Target, a carrier domain-containing protein from Saccharothrix (possibly just one domain of it): MGTTPSPAELAGLISRCTGVAVTDRQLADPTTTFSDLGIDSLGLMGVLAELKRSHGVHRDVEMNTEHTPRELLAVLGQEVAR

Starting antibody Fv: VH: QVQLKQSGAELVRPGASVKLSCKASGYNFTSYYMNWLKKRPGQGLEWIARISPQRGKAYYNENFKDKATLTAEKSSSNVYMQLSSLTSEDSAVYFCARDIGEYDYDLTFGLDVWGTGTTVTVSS VL: DIVMTQSQKFMSTSGGDRVSITCKTSQNVASTLAWFQQKPGQSPKLLIYSASNRHTGVSDRFTGSGSGTEFIFTISYAQSEDLADYFCHQEFKVPFTFGAGTKLELK

Backbone model:
Amino acid sequence: MGTTPSPAELAGLISRCTGVAVTDRQLADPTTTFSDLGIDSLGLMGVLAELKRSHGVHRDVEMNTEHTPRELLAVLGQEVAR
Amino acid sequence: QVQLKQSGAELVRPGASVKLSCKASGYNFTSYYMNWLKKRPGQGLEWIARISPQRGKAYYNENFKDKATLTAEKSSSNVYMQLSSLTSEDSAVYFCARDIGEYDYDLTFGLDVWGTGTTVTVSS
Amino acid sequence: DIVMTQSQKFMSTSGGDRVSITCKTSQNVASTLAWFQQKPGQSPKLLIYSASNRHTGVSDRFTGSGSGTEFIFTISYAQSEDLADYFCHQEFKVPFTFGAGTKLELK
């Protein structure tokens, strides 16, 4: 069983895993990528791993640094709704 | 006073390329996304792409990915759009337009300042 | 792509009446919806951003409402200067898309 993190929870998780502070605009913007935020592949992998542990994400989420935090939130929302 | 000045009308032959410019003034150029849009008579506006002038990174409508290339020049506060392999379907008015909010700070969406448009005519 | 549907291509006014234009979206766009006015030979002018916020300098006769998939733009007291094309625009999902427009005409 998994839960969808709120935008605030995701921002906090990103900060803990990568040290990068993310603004509300950056979370909502459809084009701002993890790479644009200065998050590298190792940092993103850490974020995805922590989501599995803390929010019970049931399947591997395929993301790379050219995806956006907003896309991640959308995918997690789809997972819960299914 | 926030202003976007676009380059003049272009008459070009099929198969050629053209480079349109949009010069920004009156605001912090690197803090706002810049967009390019296409308007043909009798049709709605089409979004082509946006660029972050701060990072020089552009984000494209998939339909224009092989047609348009956006660049930004911070020193002159210019954004450029090059259109390649021109056909009659590329004949249109092209607008640049700025996002309303600073992309790092404001949770706002809209295009608040528009250029006057550049007419491109591709002759047969 | 998110399709933006404005069902009325034309609307008529005698002046002084209330005019409402609907924009329906094929997907939920939350409140990331803007309304524009365009007069012949001019660039579009932003009237409403983020569904319901009036842009600086825009008359309070113009209002926007709605969220999700249905949005309404209203002119509370139409004037001759309001004769123009009006269209909605979403910035929720790439590619950003526009409605085809509704032309407000004089009866």

The site took in two stretches of target helix and loop, T23 to D36 and E66 to A74. Acidic D29, D36 and E66 faced the heavy chain (HC), as did R25, while P30 and R70 met the light chain (LC). Below, antibody residues carry HC or LC and bare residues belong to the target, all numbered sequentially along each chain.

Every structure and binding outcome here is a computed prediction, with no experiment behind it.

## Mutant 1: HC Y33I and HC K57Y

Together, HC Y33I in CDR-H1 and HC K57Y in CDR-H2 were flagged for a large predicted affinity loss. The tyrosine had rested against D29 and hydrogen-bonded to T32, and the lysine had formed salt bridges with D36 and E66. The mutant could not be placed reliably. Losing either the hydroxyl or the charge could have been responsible.

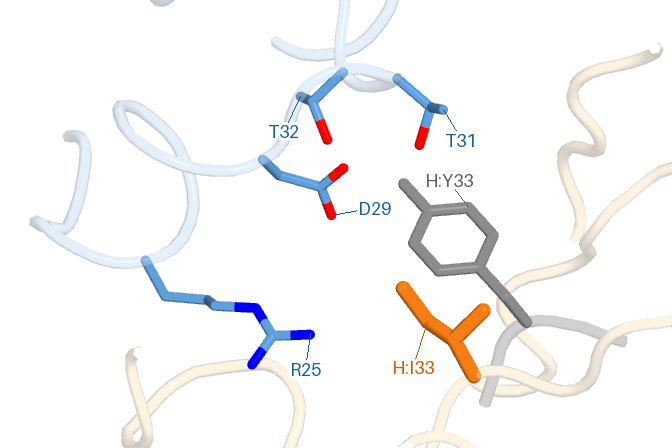
HC Y33I beside target R25, D29, T31 and T32, with the old side chain gray, the new one orange and target residues blue. These views use one predicted model apiece and draw its polar contacts as dashes; the text counts only contacts that most of the models share.

## Mutant 2: HC R55I

The HC R55I variant's affinity was estimated to be close to that of the running best. This CDR-H2 arginine had lain against D36, whereas isoleucine made no lasting contact. New packing elsewhere, HC L107 on R25 and HC F109 on D29, may have compensated. The starting design stayed.

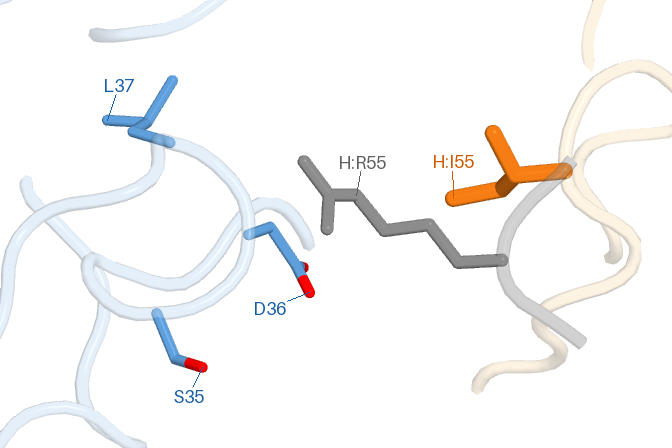
HC R55I near target S35, D36 and L37.

## Mutant 3: HC N28T

With HC N28T, predicted binding improved, making this the running best. Neither side chain at this CDR-H1 position steadily touched the target, so any effect was probably indirect. Elsewhere, HC Y33 gained a hydrogen bond to D29, HC K57 settled against D36, and HC Y103 made a backbone hydrogen bond with R25.

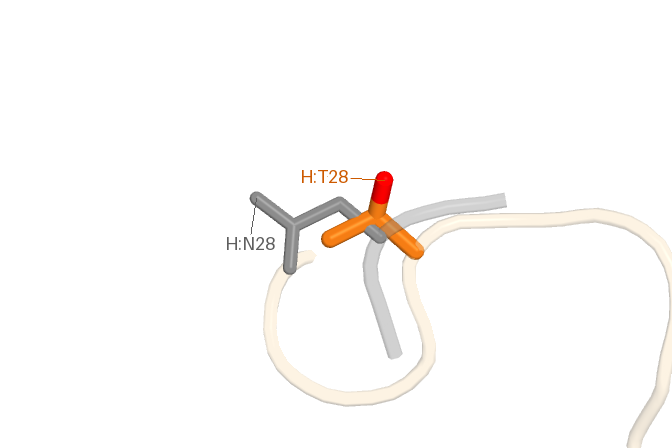
HC N28T, with no target residue close enough to show.

## Mutant 4: HC K57N

For HC K57N, the prediction was a steep drop in affinity, and the edit was discarded. Lysine had bridged D36 and E66; with the shorter, neutral asparagine, no dependable pose emerged. Along with mutant 1, this suggested that the acidic pair needs a long, positively charged partner.

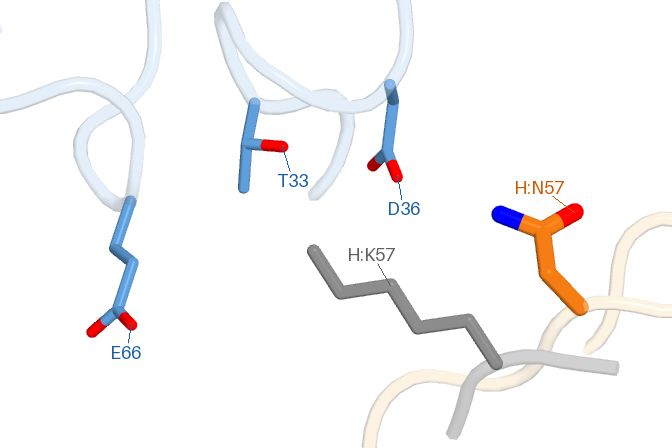
HC K57N beside target T33, D36 and E66.

## Mutant 5: HC R55K and HC F109W

The variant with HC R55K and HC F109W was estimated to bind about as well as the running best. Lysine kept the charge but only grazed D36. In CDR-H3, the larger tryptophan extended phenylalanine's contact with R25 to A28 and P30, while HC Y33 lost its hydrogen bond to T32. Gains and losses may have cancelled, and neither edit was kept.

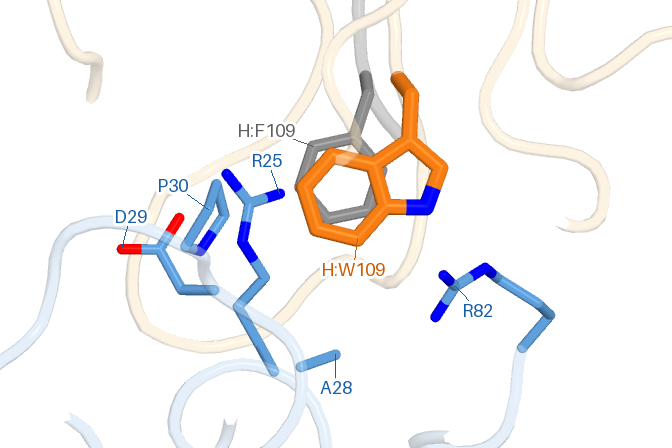
HC F109W among target R25, A28, D29, P30 and R82.

## Mutant 6: HC R55N

With HC R55N, predicted binding deteriorated, so arginine stayed. Asparagine gave up the contact with D36, but isoleucine had done so without a penalty. The contacts did not explain the difference.

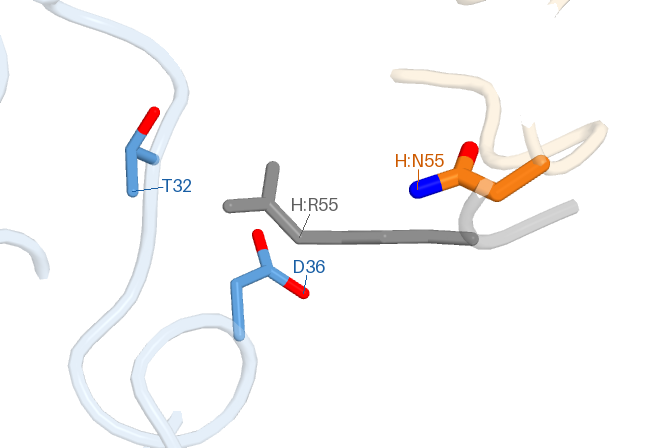
HC R55N near target T32 and D36.

## Mutant 7: HC unchanged, LC K93L

LC K93L was flagged for a predicted affinity gain and became the running best. This CDR-L3 lysine had only brushed P30, whereas leucine nestled against R70, E71 and A74. The alanine and the carbon stems of its charged neighbors apparently offered a nonpolar resting place. The gain came despite lost hydrogen bonds from HC Y33 to T32 and HC Y103 to R25.

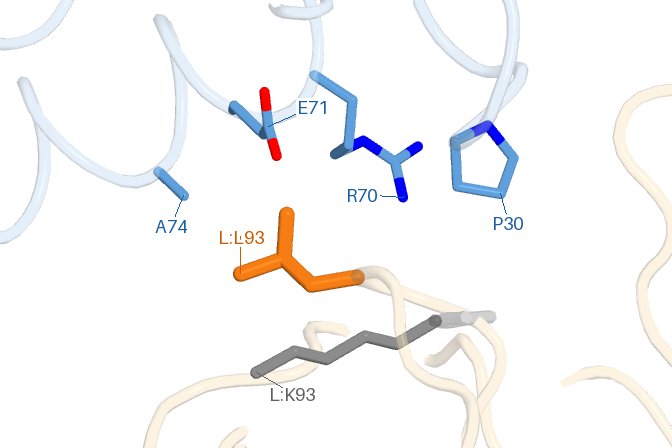
LC K93L beside target P30, R70, E71 and A74.

## Mutant 8: LC F92A

The LC F92A variant's estimated affinity was lower than the running best's, and it was dropped. Alanine preserved this CDR-L3 position's backbone hydrogen bond with R70 but lost the ring's packing, and neighboring LC L93 also came off R70. An aromatic face can lie along an arginine in a way that a methyl group cannot.

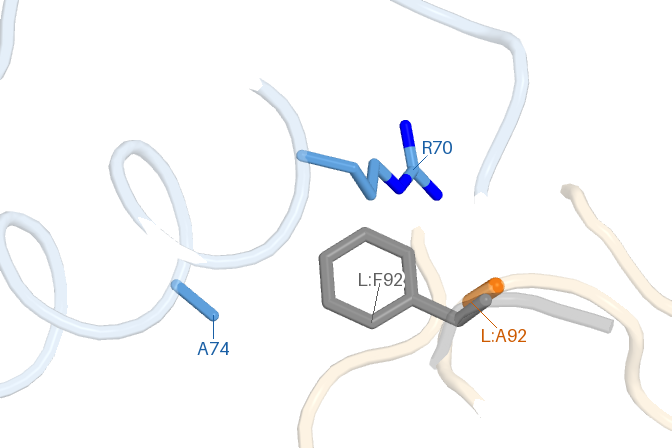
LC F92A near target R70 and A74.

## Mutant 9: LC A30E and LC F92Y

With LC A30E and LC F92Y, predicted binding improved, and both were carried forward. Tyrosine kept the backbone bond and packing with R70 and also reached A74. In CDR-L1, neither alanine nor glutamate made a steady contact, though the added negative charge could have favored R70 from a distance. Neither edit could be credited alone.

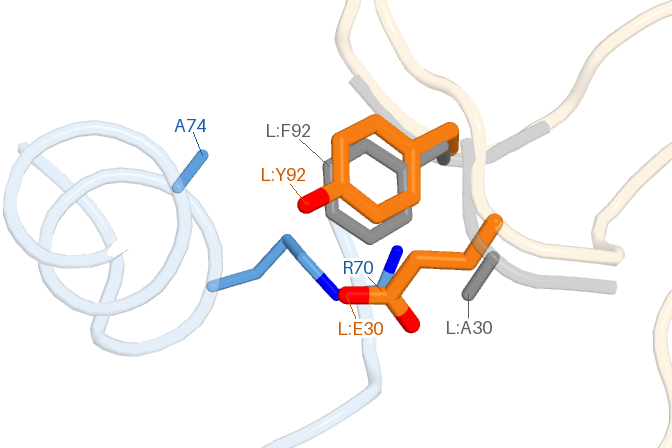
LC F92Y and LC A30E, with target R70 and A74.

## Mutant 10: HC Y105W and LC Y92D

HC Y105W with LC Y92D drew a prediction of much weaker affinity, and both were discarded. In CDR-H3, tyrosine had skimmed R25, while tryptophan leaned on T23, and the loop gained polar contacts. The aspartate kept the backbone bond and formed salt bridges with R70 and R82. However, the ring's packing on R70 and A74 vanished, and LC L93 left E71 and A74. Charge pairing may have been a poor substitute for packing, although the tryptophan could also have cost something.

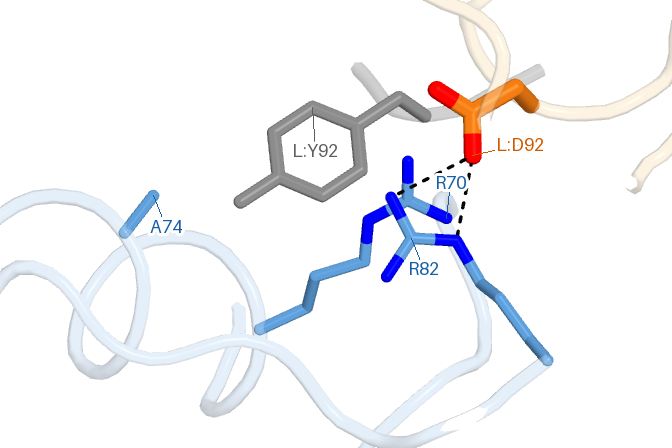
LC Y92D beside target R70, A74 and R82.

## Mutant 11: LC L93Q

The LC L93Q variant's affinity was estimated to fall below the running best's, so leucine stayed. Glutamine held none of its contacts with R70, E71 and A74, and new CDR-H3 contacts with T23 and R25 did not make up the difference. Like the original lysine, a polar tip seemed ill suited to this patch.

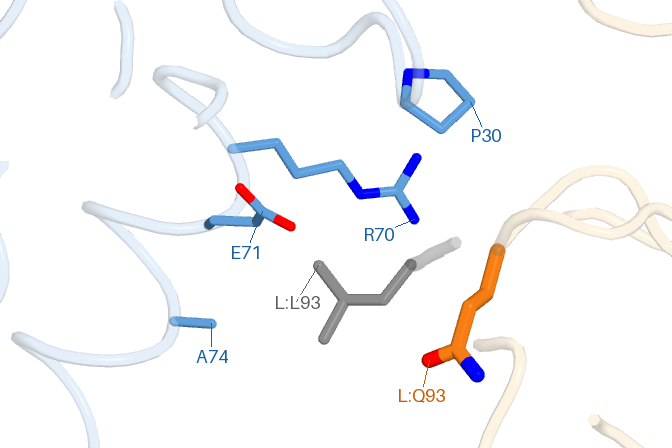
LC L93Q near target P30, R70, E71 and A74.

## Mutant 12: HC F109L

With HC F109L, predicted binding was essentially unchanged, and the edit was not adopted. By then, phenylalanine only skirted A28, P30 and R70, and leucine made no consistent contact. There was probably little to lose.

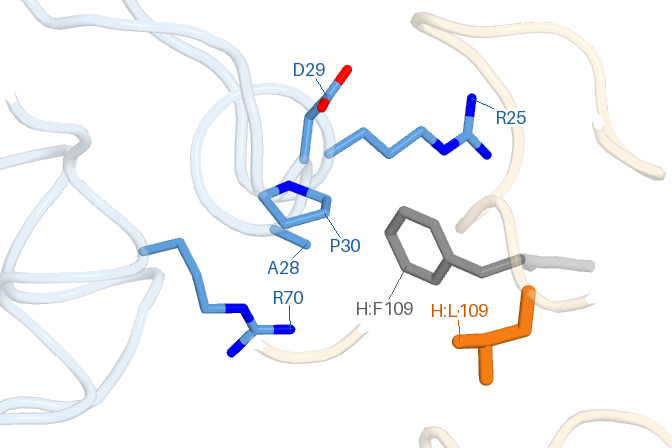
HC F109L among target R25, A28, D29, P30 and R70.

## Mutant 13: HC E102D and LC F96L

HC E102D with LC F96L was flagged for a predicted affinity gain and took over as the running best. In CDR-H3, the glutamate had made no steady contact, and the shorter aspartate just reached R25. In CDR-L3, leucine covered the nonpolar P30 ring as phenylalanine had.

Around them, HC D99 formed a salt bridge with R25, HC Y33 hydrogen-bonded to T31, and HC D104 made a backbone bond with T23. HC L107 came off R25, and LC Y92 lost its backbone bond with R70. The benefit may have come from this resettling, which could not be traced to either edit.

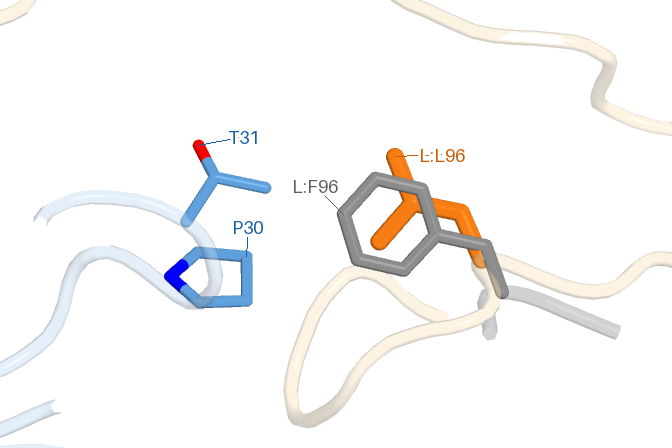
LC F96L beside target P30 and T31.

## Mutant 14: HC D104N

The HC D104N variant's estimated affinity matched the running best's fairly closely, and it was set aside. The CDR-H3 aspartate had bonded to Q26 and, through backbone, to T23; neutral asparagine merely brushed R25. The HC D99 salt bridge and HC Y105's contact with T23 also went. HC L107 returning to R25 and a hydrogen bond from LC Q27 to Q78 may have offset this.

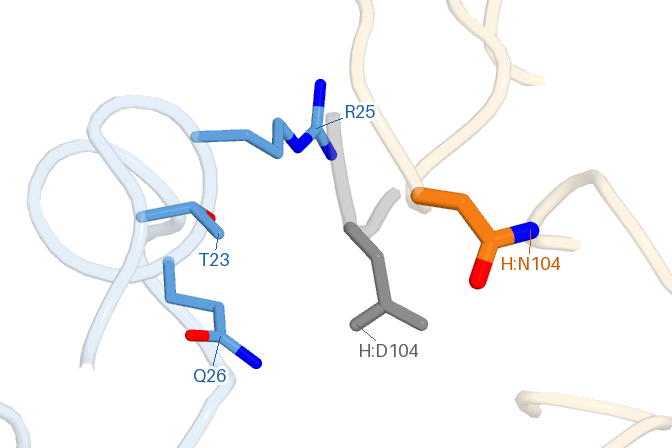
HC D104N near target T23, R25 and Q26.

## Mutant 15: LC Y92E and LC L93F

With LC Y92E and LC L93F, predicted binding deteriorated sharply, and neither was kept. Tyrosine had packed against and hydrogen-bonded to R70, and leucine had rested on E71. No trustworthy pose remained. Another acid in place of the ring echoed mutant 10, but the bulkier phenylalanine might also have fitted poorly.

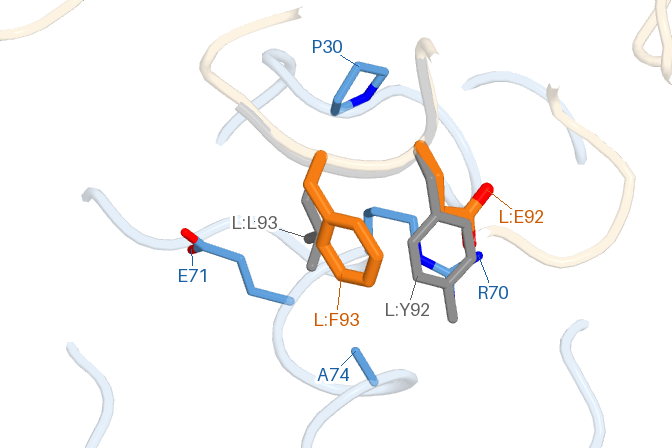
LC Y92E and LC L93F laid onto the earlier design's pose, with target P30, R70, E71 and A74.

## Mutant 16: LC E91M

For LC E91M, the prediction was little change in affinity, and the running best stood. Both side chains at this CDR-L3 position only grazed P30, so removing the charge seemed to matter little. Elsewhere, HC R55 lost a hydrogen bond to T32.

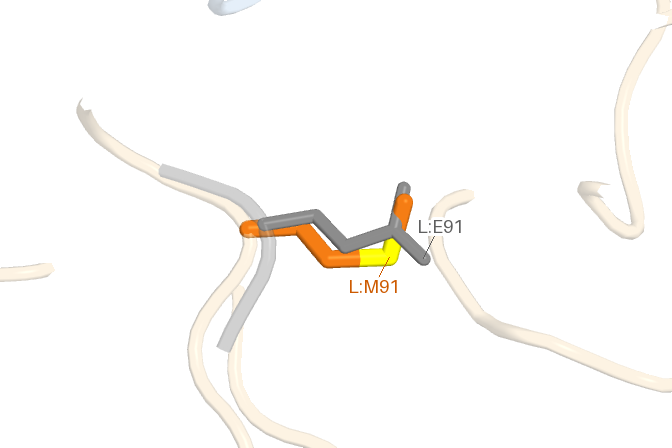
LC E91M, with no target residue close enough to show.

## What the predictions favor

The overall best was mutant 13, carrying HC N28T, HC E102D, LC A30E, LC F92Y, LC K93L and LC F96L. It had a confidently modelled interface and was predicted to bind far better than the start.

Final sequence: VH: QVQLKQSGAELVRPGASVKLSCKASGYTFTSYYMNWLKKRPGQGLEWIARISPQRGKAYYNENFKDKATLTAEKSSSNVYMQLSSLTSEDSAVYFCARDIGDYDYDLTFGLDVWGTGTTVTVSS VL: DIVMTQSQKFMSTSGGDRVSITCKTSQNVESTLAWFQQKPGQSPKLLIYSASNRHTGVSDRFTGSGSGTEFIFTISYAQSEDLADYFCHQEYLVPLTFGAGTKLELK

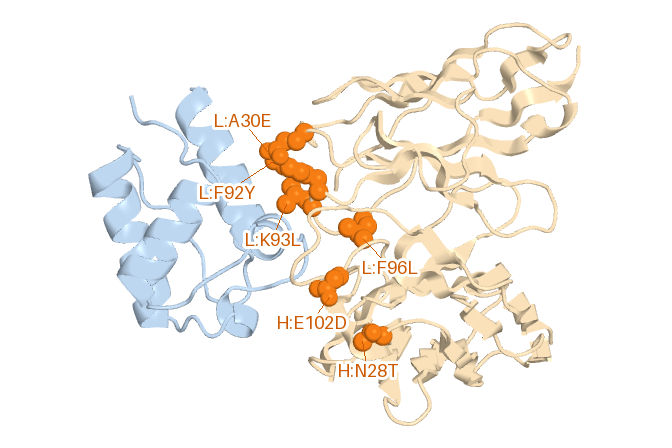
The final complex, with the target pale blue, the binder pale orange and side chains that differ from the start as orange spheres.

On the acidic side, the predictions favored a long positive side chain at HC K57, between D36 and E66. In the final model, HC R50 paired with D29 and HC R55 with D36, while the tyrosines HC Y33 and HC Y59 added hydrogen bonds to that patch. CDR-H3 lay along T23 to D29, with HC D99 countering R25. It tolerated the substitutions tried at HC D104 and HC F109.

On the light chain, they favored an aromatic ring at LC 92 against R70, leucine at LC 93 near E71, and nonpolar cover for P30 from LC V94 and LC L96. LC E30 also formed a salt bridge with R70 in the final model.

The changes to avoid, by these predictions, were removing the charge at HC 57, asparagine at HC 55, a polar side chain at LC 93 and alanine at LC 92. Acids at LC 92 also fared badly, though both were tried only alongside another edit.